Designing a minibinder for Deinococcus radiodurans uridine kinase

A surface that mixes aromatic rings with acidic and basic side chains poses a chemical problem: a binder must cover the oily parts without burying charges that have no partner. Here an 80-residue helical minibinder faces such a site on uridine kinase from Deinococcus radiodurans. All structures and binding outcomes are computed, and none was measured.

Target sequence: MSGPGTPFVIGVAGGSGSGKTTVTRRVIETVGREGVAVLNQDNYYRDQSDIPFESRLHTNYDHPAAFDWALLREQLDALLAGVPIEMPEYDFTQHTRAAHTTRVLPGRVVVLEGFFALYDEELRSRMGLKVFVDADADVRFIRRLLRDTQERGRTPESVIEQYLGFVRPMHLSFVEPTKRYADVIIPHGGMNEPALDMLAARIRVMAQRD

Starting binder: SPMTEEEKKEFRENVRFAVKLFEKLARENPDARPVIEQFIKDAKKTKNYEELEKAFEKLFDELYKAGLYAFIGLLIDMMR

This is the structural model for those sequences.
Amino acid sequence: MSGPGTPFVIGVAGGSGSGKTTVTRRVIETVGREGVAVLNQDNYYRDQSDIPFESRLHTNYDHPAAFDWALLREQLDALLAGVPIEMPEYDFTQHTRAAHTTRVLPGRVVVLEGFFALYDEELRSRMGLKVFVDADADVRFIRRLLRDTQERGRTPESVIEQYLGFVRPMHLSFVEPTKRYADVIIPHGGMNEPALDMLAARIRVMAQRD
Amino acid sequence: SPMTEEEKKEFRENVRFAVKLFEKLARENPDARPVIEQFIKDAKKTKNYEELEKAFEKLFDELYKAGLYAFIGLLIDMMR
């Protein structure tokens, strides 16, 4: 898959509220919208309605959030081969894959964004750049609290309870350890303009190597 | 890898919060209760994040085996 003219793959990981999307937006601004394919890992939760019971008993589960790692790897490889994909969408209200997909066209740069973007070794092996966006835990929690209360109809009490009891332990168990795989750690999240400038300069060079 | 005494204290606090949340979830989700209660037992025995990672992996594995998709969806929604 890798060779001259192969798209440049960037993995962008970090905890909830870290500012990962700001990094992705900067990549798009640097390369141009038409040159970037974005894979949002949150779309790749497994479609449980399609899995036969017998297959579930014998399948190695991809974890921690039951992502469909096989589909994600397959679709990344398709984009790297210049083939458009139908990216799934996950319906968080019905807890299953949505009926429709999003068409993603190949680009010179592919961004894989998600909490667990650096977790899978096979995906990491395809990345030319691995970025971990490292915002302080208190800032990340505040951003999550504001988003969840303002946009998702949650009470502050439920957000705190769920964060302390599930989100934070999952982050410390599955997300934080992947920082060791990063080529670049961006402290202060998406507010770190000097780091974003350095990243943009590198991406500009790599995107022009077709 | 070895944790400092302060890191061990923080870890135990995280486990206490997880146990508290999952005890509530077990009451609210009777069909998932047996799986949730096993996770609570497993989590209480963990001494570091590597062991806690394995406890979470087992939790999800057992939820999928039991076909408890609504509860899995609840957990997924909490993460995002």

Each variant applies swaps to the running best, initially the starting binder. Target residues are always marked as such, and all others are the binder's.

1. How does A18Q+E53Y+G73Y affect the bound state? Its predicted stability is essentially unaltered, so the swaps are dropped. Q18 hydrogen-bonds to the backbone of target L164 and G165, and Y73 to that of target R46. However, Y53 gives up E53's hydrogen bond to target Y119, and N14 loses its bond to target R168. Gains and losses may cancel.

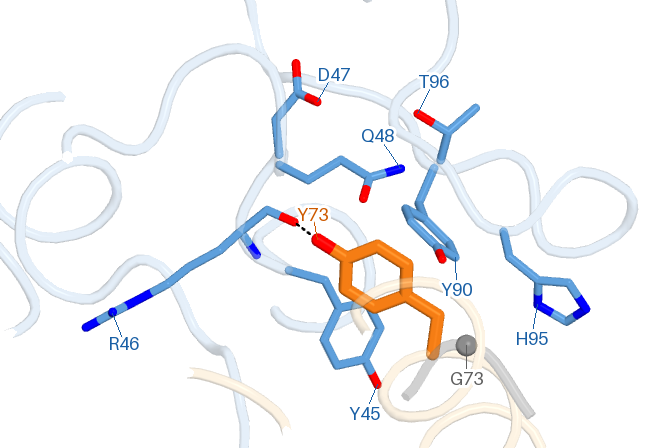
G73Y near target R46, Y90 and H95, with the old side chain gray, the new one orange and target residues blue. These views use one predicted model apiece and draw its polar contacts as dashes; a bond that most other predictions lack is treated as absent in the text.

2. Is F22H+D77E predicted to be the better binder? No, it is comparable, and the starting design stays. F22 rests against target F166, which the smaller, more polar histidine only grazes. E77 preserves the salt bridge to target R154, suggesting that either acid can reach it.

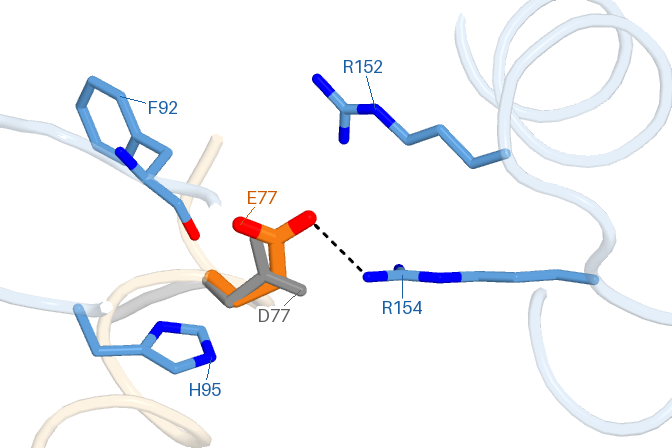
D77E beside target H95, R152 and R154.

3. With F56W+L75I+M78Q, does the binder hold on any differently? Yes, its predicted hold is far weaker, and the variant is discarded. All three positions still touch target F166, but W56 loses target P169, and nearby F60 loses target F166. A bulkier ring and a polar amide may disturb this oily cluster, despite Q78's new hydrogen bond to target R154.

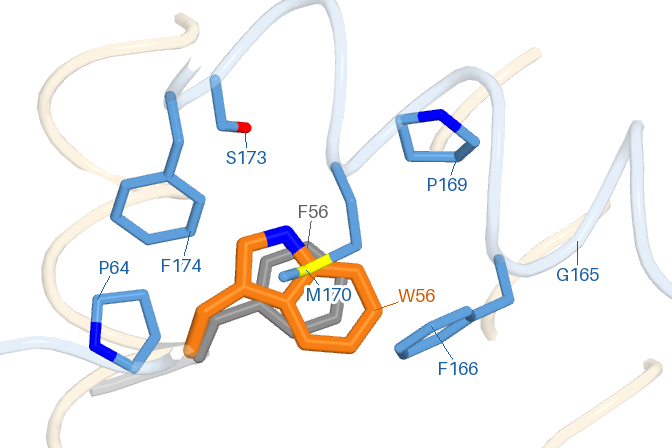
F56W among target F166, P169, M170 and F174.

4. What happens to binding with E57I+D77E+R80H? It is predicted to rise, making this the running best. R80 put a positive charge near target R152. H80 keeps the backbone hydrogen bonds, nestles among target D42, Y45, F92 and F115, and hydrogen-bonds to that tyrosine. I57 adds contact with target D62, and E77 bonds to target H95. Less repulsion and fuller packing may both help, though no swap is tested alone.

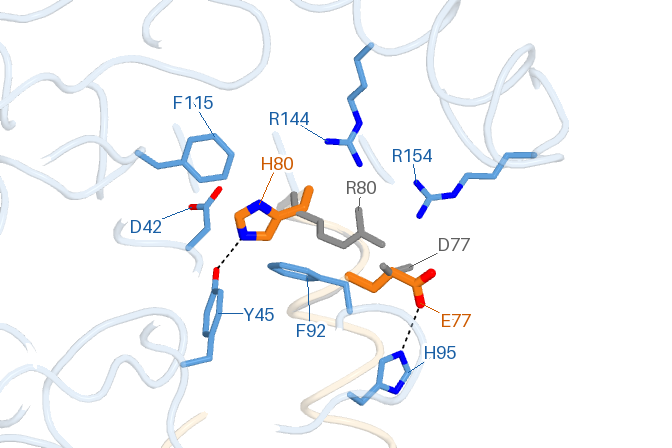
R80H and D77E with target D42, Y45, F92, H95 and R154.

5. What is the effect of A70L+M78W on affinity? Predicted affinity falls sharply, and neither swap is kept. In helix 4, A70 only brushed target H95, whereas M78 lay against target Q162 and F166. Tryptophan may be too large for that space, but the variant cannot be placed reliably, so its contacts are unknown.

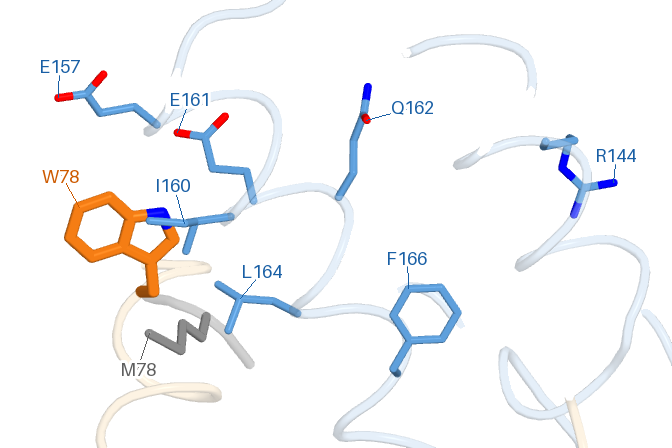
M78W near target R144, Q162 and F166.

6. How would you characterise the impact of E53F+G73Q? The modelled complex is destabilised, and the running best stands. The new phenylalanine touches target Y119 but cannot hydrogen-bond to it as E53 did. Q73 bonds to the backbone of target H95, while I76 loses target Y90 and F92, and D61 approaches the like charge of target D62. These indirect changes may account for the decline.

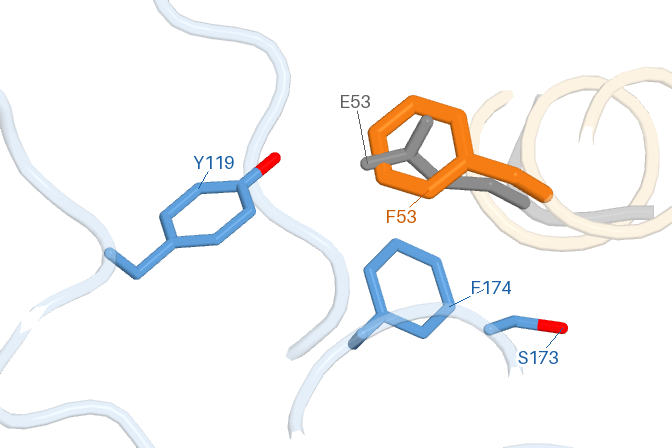
E53F beside target Y119, S173 and F174.

7. Does I76P+E77D+H80R make a better binder? No, it is predicted to be far worse and is rejected. No dependable bound arrangement emerges. Since D77 and R80 were both in the starting design, suspicion falls on proline, which removes isoleucine's packing against target Y45, Y90 and F92 and lacks the backbone NH that would support helix 4.

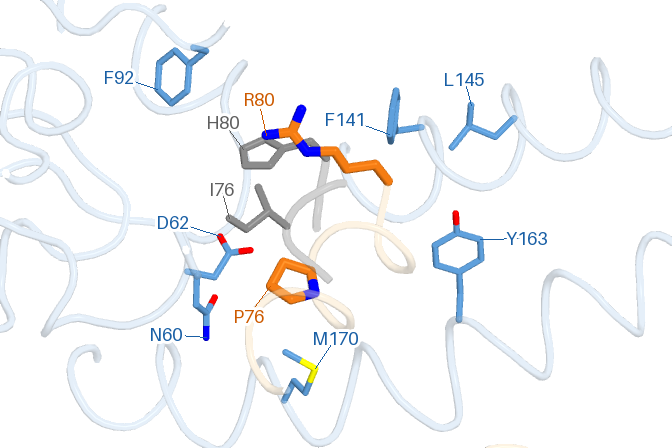
H80R and I76P with target D62, F92, F141 and Y163.

8. If we swap in F22H+K47R+E53S, does the grip change? Not appreciably in the prediction, so nothing carries forward. Loop position 47 makes no lasting target contact with either side chain, and H22 again only skims target F166. S53 still touches target F174 but loses the bond to target Y119, which therefore seems dispensable.

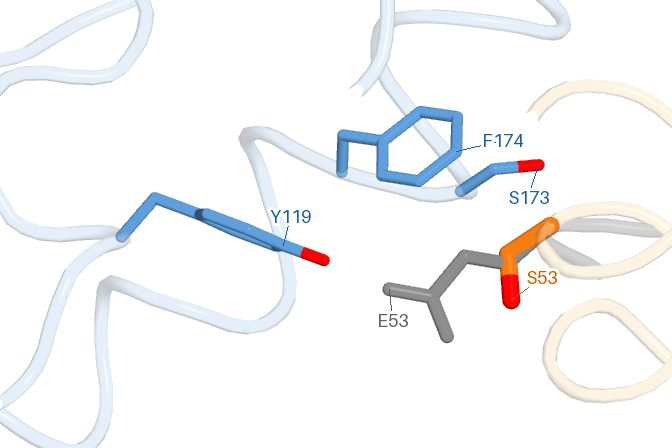
E53S near target Y119, S173 and F174.

9. What happens to binding with F22H+M78I? It is expected to rise slightly, and both swaps join the running best. Like methionine, I78 lies against target Q162 and F166 and bonds through its backbone to target R144, while H22 eases away from target F166. The contacts do not explain the small gain.

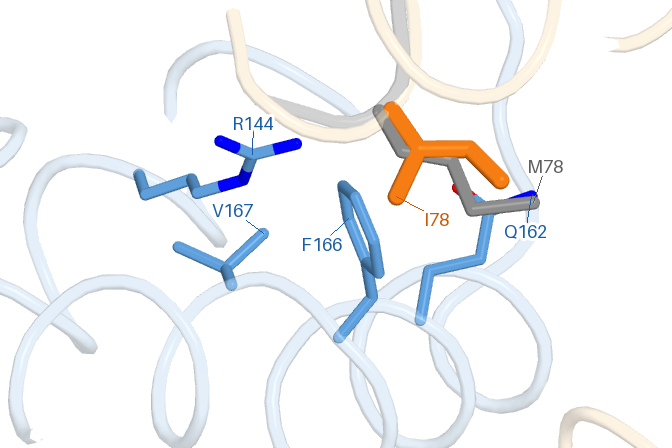
M78I among target R144, Q162, F166 and V167.

10. How does F17I+A18S+F56T affect affinity? Computed affinity decreases, and the swaps are dropped. I17 still meets target L164, and S18 adds a hydrogen bond to the backbone of target G165. However, T56 loses phenylalanine's contacts with target F166 and P169, and M79 also loses target F166. Threonine is probably too small to cover this nonpolar patch.

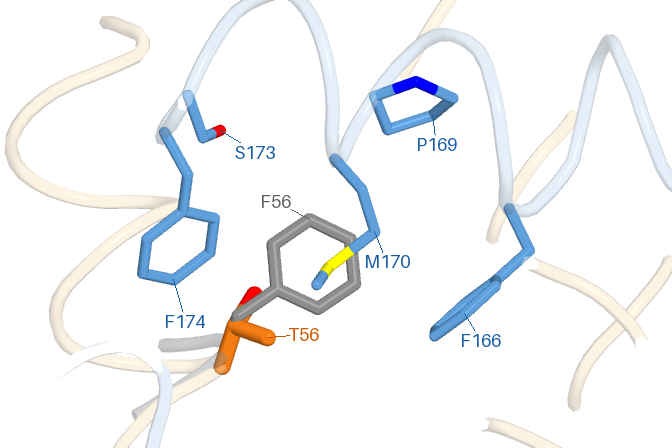
F56T facing target F166, P169, M170 and F174.

11. What does Y64E+E77D+I78M do to the bound state? Its predicted stability is about the same, leaving the running best in place. Position 64 trades packing against target R46 and A66 for a salt bridge to that arginine and a hydrogen bond to target Q48, plausibly an even exchange. D77 and M78 retain their positions' main partners.

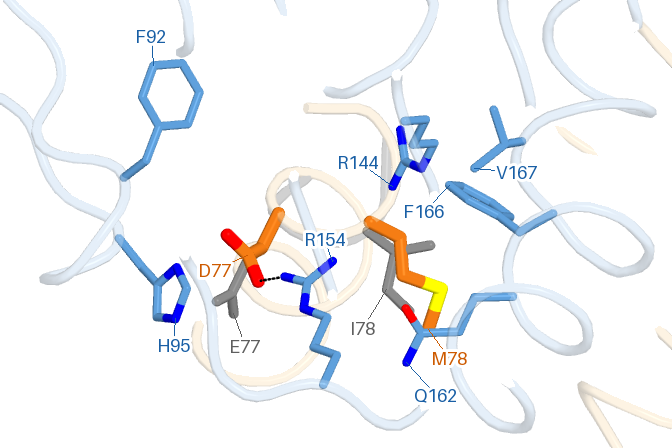
I78M and E77D with target H95, R154, Q162 and F166.

12. Is I57L+E77D+H80R the better binder? No, it is predicted to be worse and is set aside. L57 exchanges target D62 for target P64, and D77 keeps its salt bridge but loses the hydrogen bond to target H95. R80 forfeits histidine's contacts with target D42, Y45 and F115 and again approaches the positive target R152. Together these changes plausibly loosen the fit.

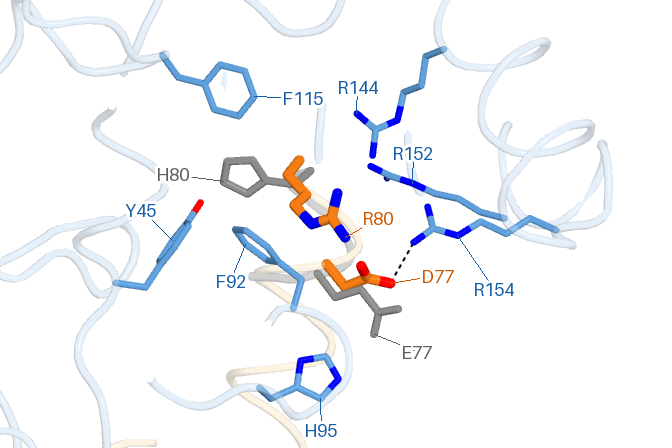
H80R and E77D near target Y45, H95, R152 and R154.

13. Does L21F+E53R+K65A change the binder's hold? Yes, the modelled hold is slightly better, and this becomes the running best. F21 covers the same residues as leucine, including target G165 and F166. R53 keeps the hydrogen bond to target Y119, and its reversed charge allows a salt bridge to target D62. A65 touches target F53, where lysine had no consistent partner. Any of the three could contribute.

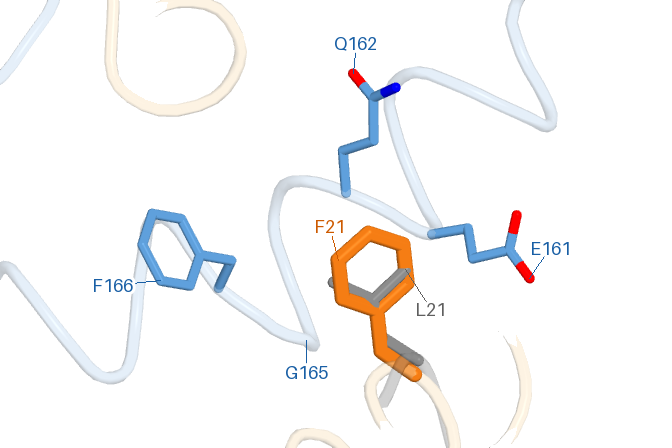
L21F against target E161, Q162, G165 and F166.

14. What happens to binding with I78Q+H80F? It is predicted to dip slightly, so the variant is not kept. Q78 preserves isoleucine's contacts but sets a polar amide against target F166. F80 fills much the same pocket as histidine, without the hydrogen bonds to target Y45 and R152. Either change could carry a small cost.

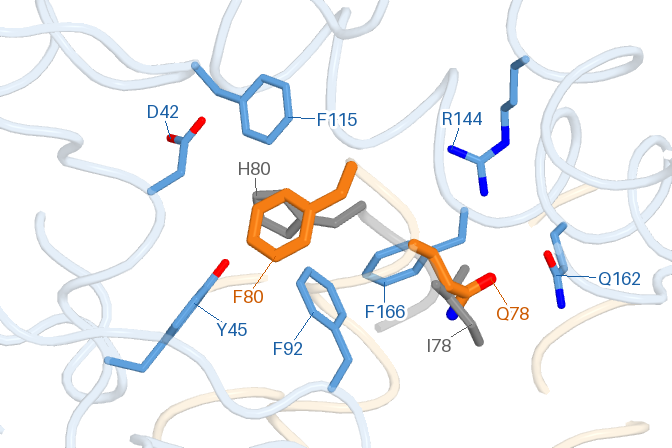
H80F and I78Q with target Y45, F92, Q162 and F166.

15. How would you evaluate N14Y+F17L+Y49W for affinity? A slight decrease is predicted, and the running best stays. Y14 hydrogen-bonds to target R168, which asparagine scarcely reached, L17 retains target L164, and W49 adds target P169. Helix 3 both gains and loses partners elsewhere, and the contacts offer no clear reason for the decline.

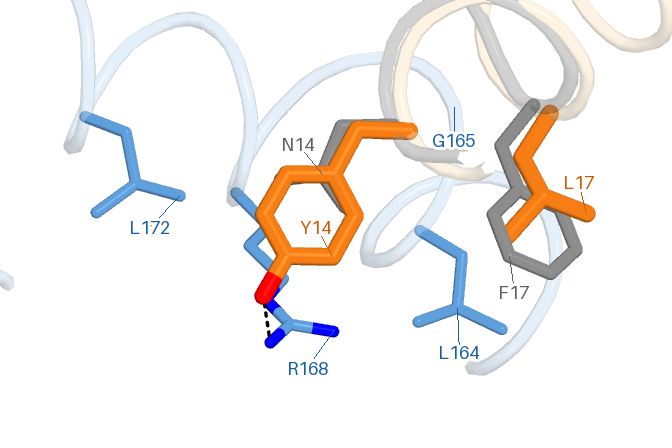
N14Y and F17L beside target L164, R168 and L172.

16. How does A65K+L74M+H80R affect the bound state? Its computed stability is essentially unchanged, and the swaps are left behind. K65 meets target L57 instead of target F53, and M74 rests more fully on target H95. R80 again loses histidine's ring contacts and sits near target R152, so either other changes compensate or that loss costs little here.

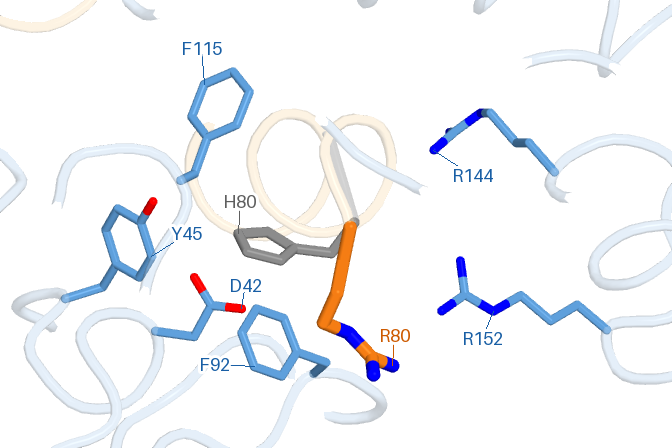
H80R among target D42, Y45, F92 and R152.

17. Is F17N+R53Q+L74I predicted to bind better? No, it is comparable and is not adopted. N17 still touches target L164, and position 74 still only grazes target H95. Q53 gives up target D62 and Y119 but bonds to the backbone of target S173, suggesting that arginine's salt bridge is optional.

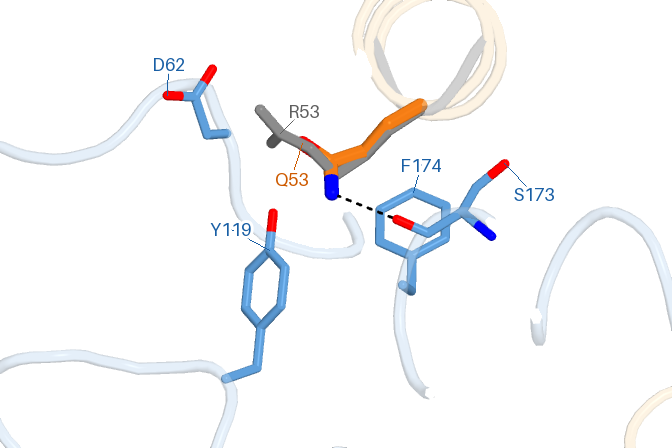
R53Q with target D62, Y119, S173 and F174.

The overall best is variant 13, which carries L21F+F22H+E53R+E57I+K65A+D77E+M78I+R80H and is predicted to bind far better than the start, with a confidently modelled interface.

Final sequence: SPMTEEEKKEFRENVRFAVKFHEKLARENPDARPVIEQFIKDAKKTKNYEELRKAFIKLFDELYAAGLYAFIGLLIEIMH

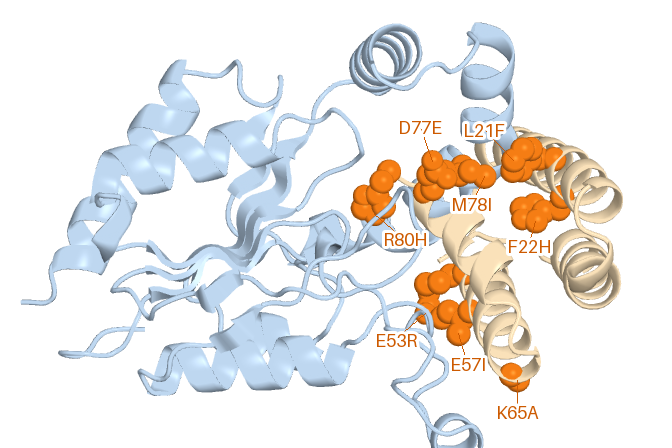
The final complex, with the target pale blue, the binder pale orange and side chains that differ from the start as orange spheres.

The predictions favor a nonpolar cover over target F166, M170 and F174, supplied by F21, F56, I57, F60, L75, I78 and M79. Size appears to matter, although swaps always came in groups. Phenylalanine suits position 56, and isoleucine or methionine suits 78, while variants with tryptophan or a polar residue at either position fare worse.

At the binder's C-terminal end, they favor I76 against target Y45, Y90 and F92, either acid at 77 to pair with target R154, and histidine at 80, which can both pack and hydrogen-bond. The backbone here also engages target R144, R147 and R152. Proline at 76 is best avoided, and arginine at 80 is tolerated only in some combinations. Positions 22, 53 and 64 appear more forgiving and accept polar side chains.